Side-chain replacements in a nanobody modelled against a phage tail assembly protein

Target, phage tail assembly protein: MPKHTLAKEFSFEDQKITEINLDLDSLTGRDISEVKRQWAAEGNFSPMPSTDVDFCAMLAAKASNLPIELIQALPAKEYTKIAQAVSNFLNA

Starting nanobody (VHH): EVQLVESGGGLVQAGGFLRLSCELRGSTFKFTGIAWFRQAPGKEREFVAGMRFKPKYAEFVKGRFTISRDNAKSTVYLQMSSLKPEDTAIYFCARLKPYSRRFTEENVDYWGRGTQVTVSS

The site on the target spans strand residues Phe12, Gln15 and Ile17, loop residues Glu13 and Asn65 to Pro67, and helical residues including Val35, Gln38, Met58, Lys62 and Ile68 to Gln72. The nanobody meets it with all three CDR loops. Numbering is sequential along each chain and follows no antibody scheme. All structures and binding changes are computational predictions, not measurements. Each candidate is made from the current lead, initially the starting nanobody, and compared with it.

The first candidate is Ser27Ala/Ser100Val. Ser27 in CDR1 grazes target Asn65, and Ser100 in CDR3 hydrogen bonds to target Gln38. Predicted binding is about the same, and the lead stays. Ala27 makes no steady contact, while Val100 rests against Gln38, so packing may compensate for the lost hydrogen bond.

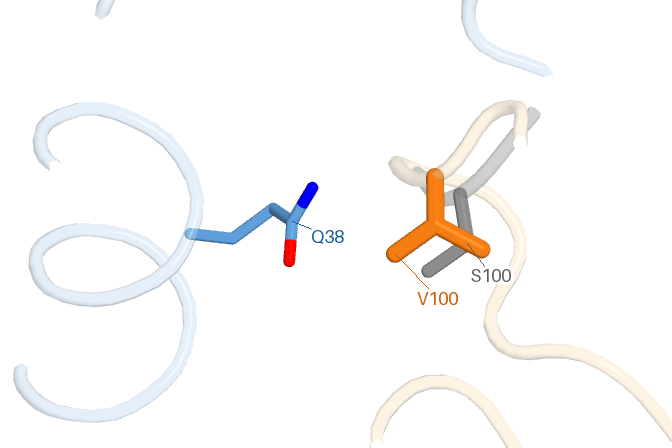
Ser100Val beside target Gln38, with the old side chain gray, the new one orange and target residues blue. In every panel, a dashed line is a polar contact in that particular model; only those that persist from model to model count as bonds in the text.

In Phe31Tyr/Arg101Leu, the CDR1 phenylalanine being replaced packs against target Gln15, Ile17, Leu66, Pro67 and Leu70, and the CDR3 arginine lies on target Glu69 and hydrogen bonds to Gln72. Predicted binding is weaker. Tyr31 loses Ile17 and Leu70, and Leu101 touches Ile68 and Glu69 but cannot bond to Gln72. Either a hydroxyl on a largely nonpolar patch or the loss of positive charge near Glu69 could be responsible.

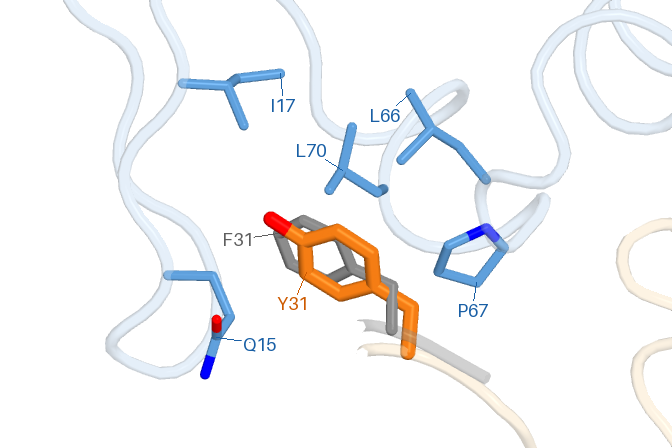
Phe31Tyr with target Gln15, Ile17, Leu66, Pro67 and Leu70.

Phe53His/Ser100Gln alters the CDR2 ring that covers target Phe12, Glu13 and Pro67, along with the serine bonded to target Gln38. The model predicts much weaker binding and finds no reliable pose. Histidine is more polar than phenylalanine and glutamine is longer than serine, but their effects cannot be separated.

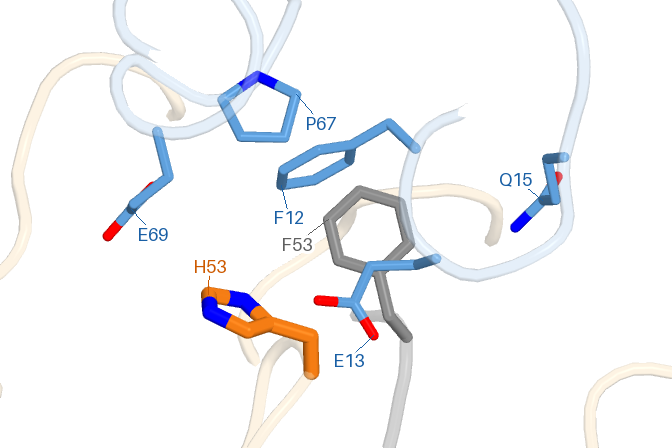
Phe53His with target Phe12, Glu13, Gln15, Pro67 and Glu69.

Lys30Ile replaces a CDR1 lysine that only brushes target Gln15 and Lys16. Predicted binding hardly moves, and the replacement is not kept. Ile30 packs against Gln15, a contact apparently too peripheral to matter much.

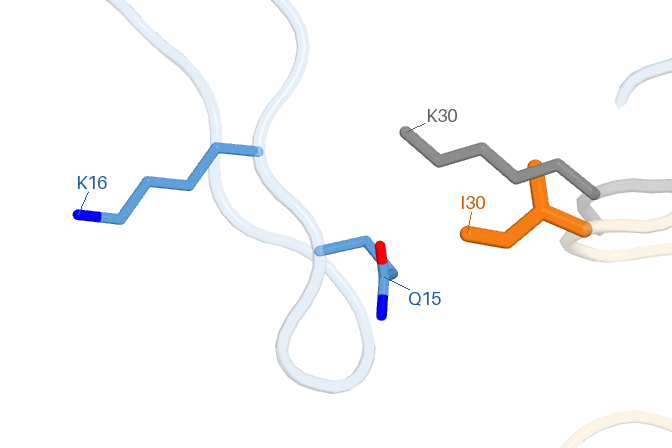
Lys30Ile near target Gln15 and Lys16.

Ser100Arg puts a long, charged side chain in place of the serine that hydrogen bonds to target Gln38. Predicted binding is far weaker, with no dependable placement of the nanobody. This replacement stands alone, and it suggests that position 100 has little room for a long side chain.

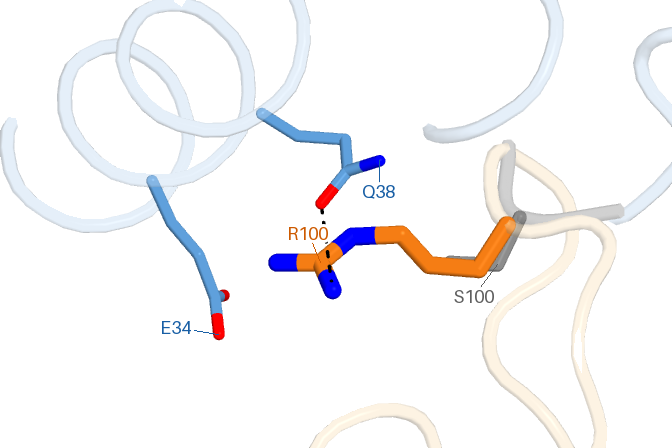
Ser100Arg with target Glu34 and Gln38.

Phe53Ser/Arg101Tyr removes the ring on target Phe12, Glu13 and Pro67 and exchanges the arginine at target Glu69 and Gln72 for an aromatic residue. Much weaker binding is predicted, and the pose is uncertain. Serine offers little nonpolar surface and tyrosine has no charge to complement Glu69, so both may contribute.

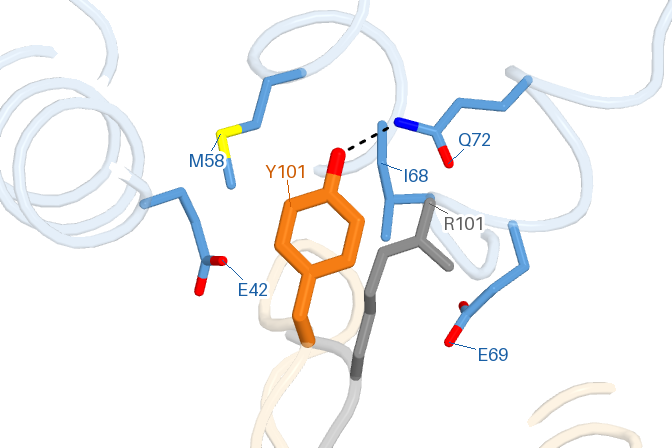
Arg101Tyr with target Glu42, Met58, Ile68, Glu69 and Gln72.

The next candidate is Lys54Asn/Tyr99Phe. Lys54 in CDR2 skims target Glu13. Tyr99 in CDR3 sits among target Val35, Gln38, Met58 and Lys62, with a backbone hydrogen bond to Gln38. Predicted binding comes out weaker. Asn54 has no steady partner, and Phe99 keeps the packing and adds Glu34 but lacks the hydrogen bond. As position 54 is marginal, the tyrosine replacement is the likelier cause, though this is not isolated.

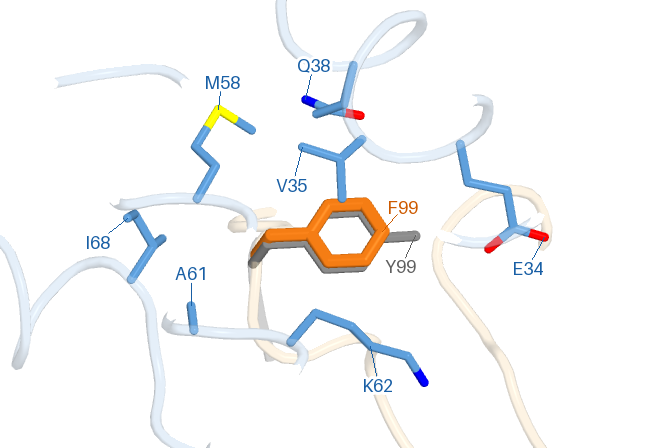
Tyr99Phe with target Glu34, Val35, Gln38, Met58 and Lys62.

Phe53Tyr/Tyr99Phe adds a hydroxyl to the ring on target Phe12, Glu13 and Pro67 and removes one from the ring between the target helices. This pair also gives weaker predicted binding. Tyr53 trades Pro67 for Glu69, and Phe99 packs as in the previous candidate. Binder Arg52 also loses Pro67, and binder Ser100 its bond to Gln38. The shared result hints that tyrosine suits the partly polar pocket at position 99 better than phenylalanine.

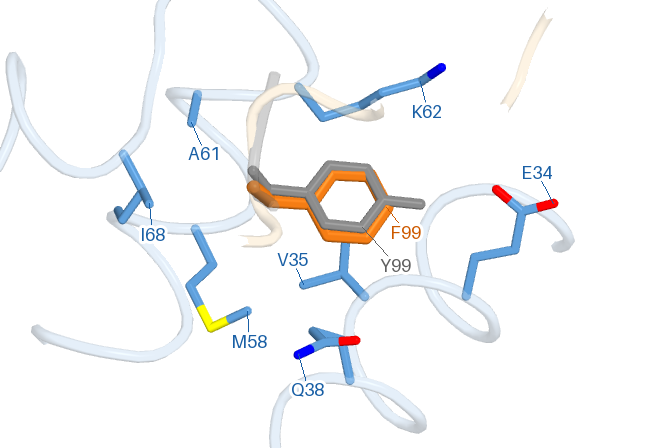
Tyr99Phe among target Val35, Gln38, Met58, Ala61, Lys62 and Ile68.

Lys54Arg retains the positive charge of a residue in slight contact with target Glu13. Predicted binding is essentially unchanged, so the lead remains. Arg54 is just as loosely engaged, consistent with a position at the rim.

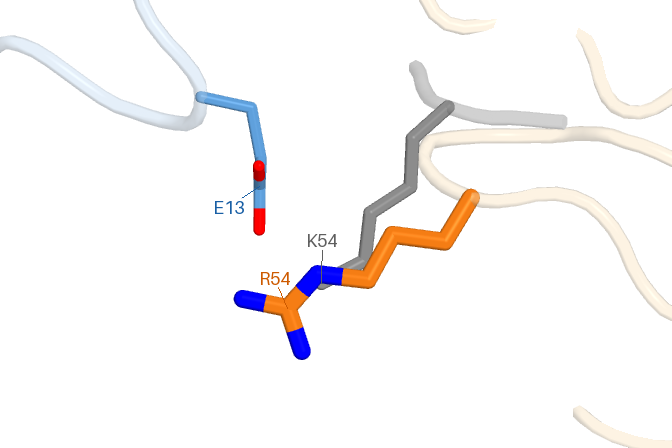
Lys54Arg near target Glu13.

Tyr99Gln/Arg101Tyr changes the ring lodged among target Val35, Gln38, Met58 and Lys62 and the arginine at target Glu69 and Gln72. Predicted binding becomes far weaker, and no trustworthy pose emerges. Glutamine probably cannot supply the ring's broad packing surface, although the lost charge at 101 may matter too.

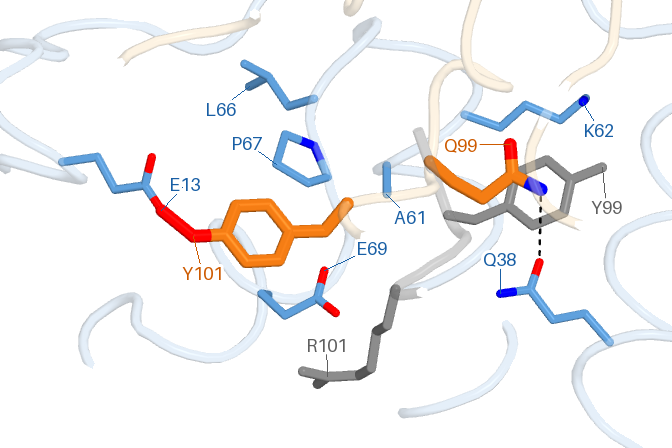
Tyr99Gln/Arg101Tyr with target Gln38, Ala61, Lys62, Pro67 and Glu69.

Phe31Trp/Ser100Thr enlarges the ring on target Gln15, Ile17, Leu66, Pro67 and Leu70 and adds a methyl group to the serine bonded to target Gln38. Predicted binding is stronger, and this candidate becomes the current lead. Trp31 keeps those contacts and extends to Phe12 and Glu13. Thr100 packs on Gln38 and hydrogen bonds to target Glu42, which binder Arg102 now also touches, while binder Pro98 leaves target Ala61. Wider coverage at both ends of the site plausibly explains the gain, but neither replacement can claim it alone.

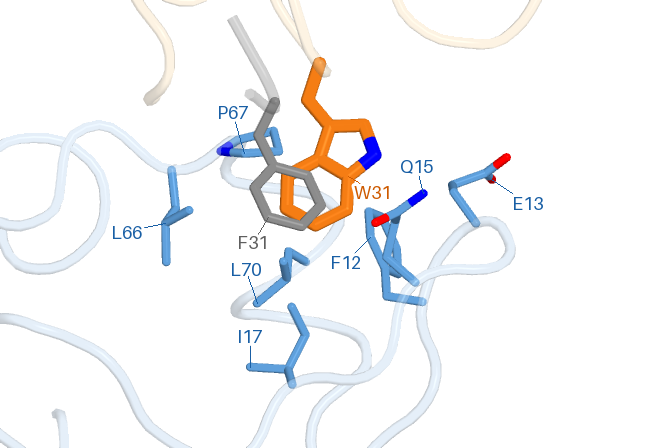
Phe31Trp with target Phe12, Glu13, Gln15, Ile17, Leu66, Pro67 and Leu70.

In Arg52Gln/Tyr99Gly, the outgoing CDR2 arginine packs on target Pro67 and forms a salt bridge with Glu69, and the outgoing tyrosine fills the pocket between the target helices. The result is much weaker predicted binding without a settled pose. Glutamine cannot form a salt bridge, and glycine would leave the pocket empty.

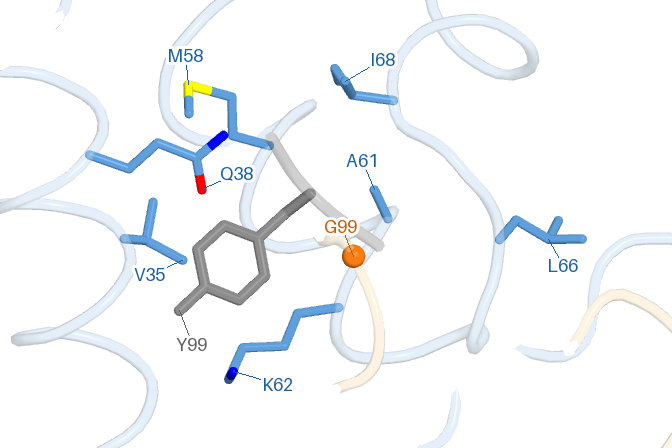
Tyr99Gly with target Val35, Gln38, Met58, Ala61, Lys62 and Ile68.

Asn107Gly removes a CDR3 side chain that packs against and hydrogen bonds to target Gln38. Stronger binding is predicted, and the replacement joins Trp31 and Thr100 in the current lead. Gly107 bonds to Gln38 through its backbone. Binder Arg101 gains target Ile68, and binder Arg102 bonds to the backbone of target Glu42. Meanwhile, binder Trp31 loses target Ile17 and Leu66, and binder Lys97 loses a salt bridge with target Glu34. Glycine may let the loop settle more closely, though these mixed changes do not fully explain the gain.

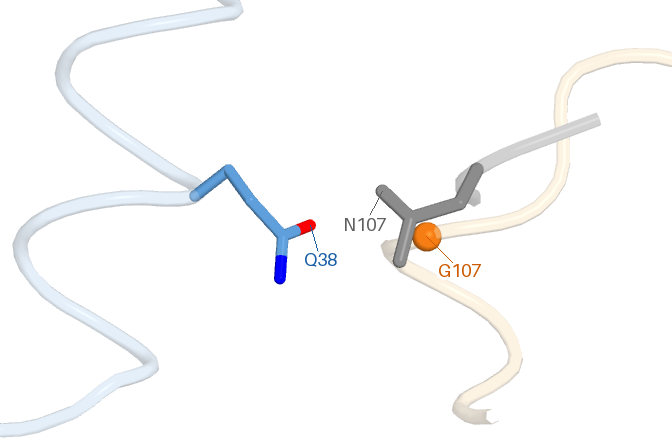
Asn107Gly beside target Gln38.

Tyr99Asp/Arg101Lys replaces the ring on target Val35, Gln38, Met58 and Lys62 and the arginine contacting target Ile68, Glu69 and Gln72. Predicted binding is much weaker. Lys101 preserves the arginine's contacts, whereas Asp99 only grazes the pocket walls, and binder Arg102 loses its bond to target Glu42. A short, charged side chain in a partly nonpolar pocket is the more probable cause.

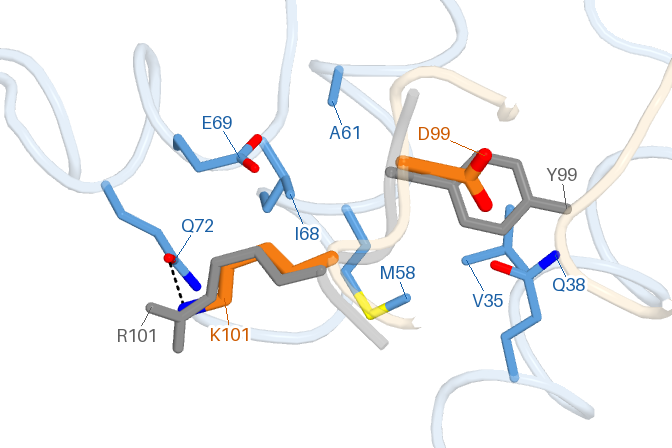
Tyr99Asp/Arg101Lys with target Val35, Gln38, Met58, Ile68, Glu69 and Gln72.

Pro98Leu/Tyr99Asn changes neighbouring CDR3 residues: the proline whose backbone hydrogen bonds to the backbone of target Ile68, and the tyrosine in the helical pocket. Binding is predicted to be far weaker, and the model cannot place the nanobody reliably. Losing proline may loosen the loop, and asparagine probably underfills the pocket.

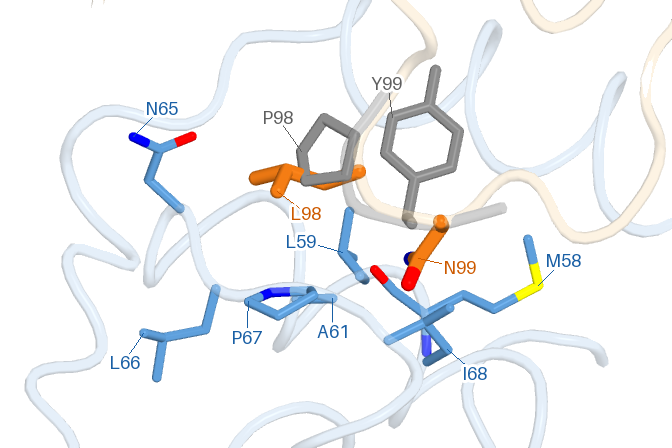
Pro98Leu/Tyr99Asn laid onto the current lead's pose, with target Met58, Ala61, Asn65, Pro67 and Ile68.

Arg52Ser/Tyr99Val shortens both the arginine paired with target Glu69 and the tyrosine among target Val35, Gln38, Met58 and Lys62. Predicted binding is again much weaker, with no convincing pose. Valine is nonpolar but probably too short for the pocket, though the missing salt bridge could suffice to explain the result.

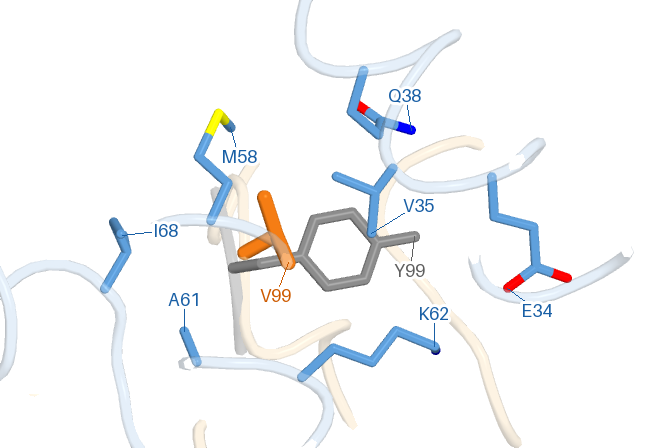
Tyr99Val with target Val35, Gln38, Met58, Ala61, Lys62 and Ile68.

Arg52Ser alone replaces the residue that packs on target Pro67 and Glu69 and forms the salt bridge with the latter. Even singly, it makes predicted binding far weaker. Ser52 hydrogen bonds to Glu69 but loses the packing and charge pairing, and binder Gly107 no longer bonds to target Gln38. A neutral hydrogen bond seems a poor substitute for arginine's reach and charge.

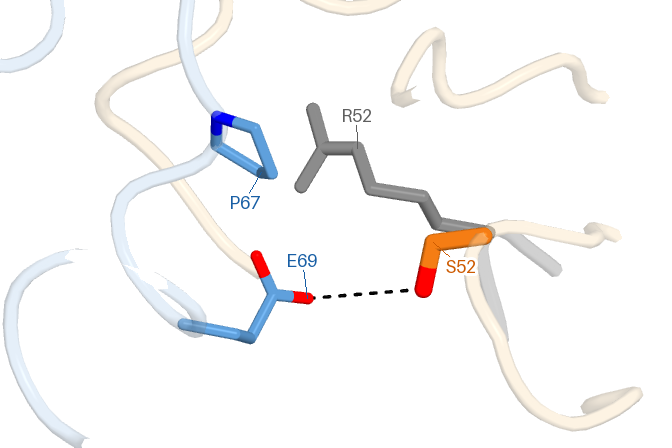
Arg52Ser with target Pro67 and Glu69.

Trp31Phe/Thr100Ser restores the starting residues at these positions while keeping Gly107. Trp31 covers target Phe12, Glu13, Gln15, Pro67 and Leu70, and Thr100 bonds to target Gln38 and Glu42. Predicted binding is much weaker. Phe31 regains Ile17 and Leu66 but gives up Phe12 and Glu13, Ser100 only brushes Gln38 and Ile68, and binder Arg102 loses Glu42. This supports the value of the tryptophan and threonine as a pair, without dividing the credit.

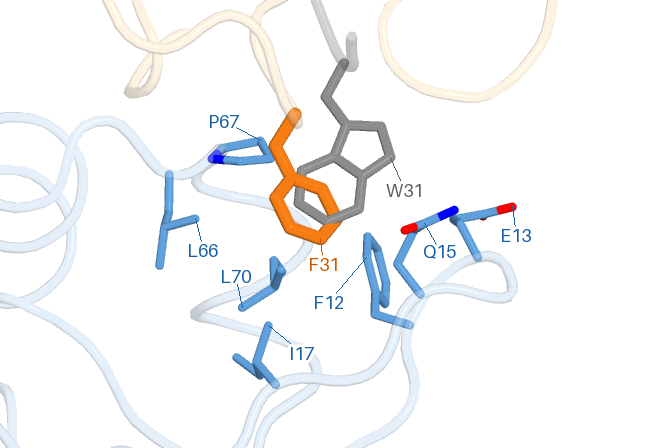
Trp31Phe with target Phe12, Glu13, Gln15, Ile17, Leu66, Pro67 and Leu70.

Lys97Ala/Glu106Ser trims two charged CDR3 residues. Lys97 has no steady target contact in the current lead, and Glu106 lightly touches target Gln38. Predicted binding is stronger, and both replacements are kept. Ala97 stays clear of the target, while Ser106 hydrogen bonds to Gln38. Binder Trp31 regains target Leu66, and binder Arg101 leaves target Ile68. The new bond may help, as may shedding charges with little role at the interface.

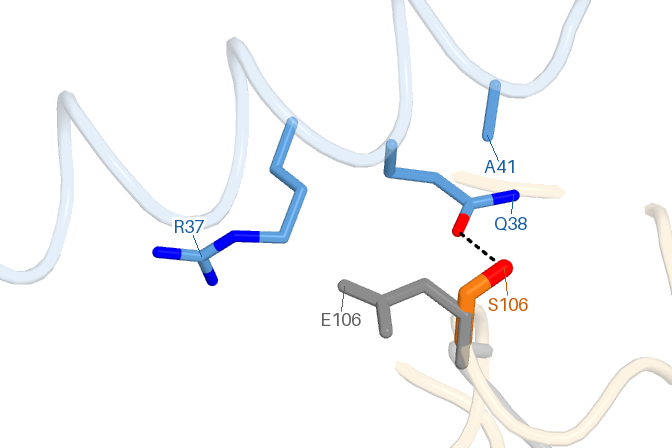
Glu106Ser with target Arg37, Gln38 and Ala41.

This candidate is the best overall, carrying Phe31Trp/Lys97Ala/Ser100Thr/Glu106Ser/Asn107Gly. Its predicted binding is far stronger than that of the starting nanobody, and its interface is modelled with confidence.

Final nanobody: EVQLVESGGGLVQAGGFLRLSCELRGSTFKWTGIAWFRQAPGKEREFVAGMRFKPKYAEFVKGRFTISRDNAKSTVYLQMSSLKPEDTAIYFCARLAPYTRRFTESGVDYWGRGTQVTVSS

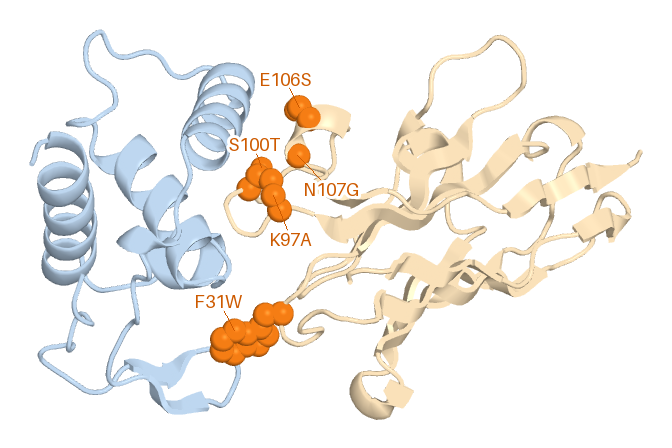
The final complex, with the target pale blue, the nanobody pale orange and side chains that differ from the start as orange spheres.

Against this target, the predictions favor broad aromatic cover of target Phe12, Pro67 and their neighbours, supplied by binder Trp31 and Phe53. They favor arginine at binder position 52 to pair with target Glu69, and probably a long positive residue at 101 to reach Glu69 and Gln72. Binder Tyr99 fills the pocket formed by target Val35, Gln38, Met58 and Lys62, beside the backbone bond from binder Pro98 to target Ile68. Around target Gln38 and Glu42, the best design uses compact hydrogen-bonding residues, Thr100, Ser106 and Gly107, supported by Arg102. Binder positions 27, 30 and 54 appear tolerant of the changes tried. The predictions argue against shortening Arg52 or placing a long side chain at 100. They also disfavor replacing Tyr99 or putting a more polar residue at 53, although those changes were only seen in combination with others.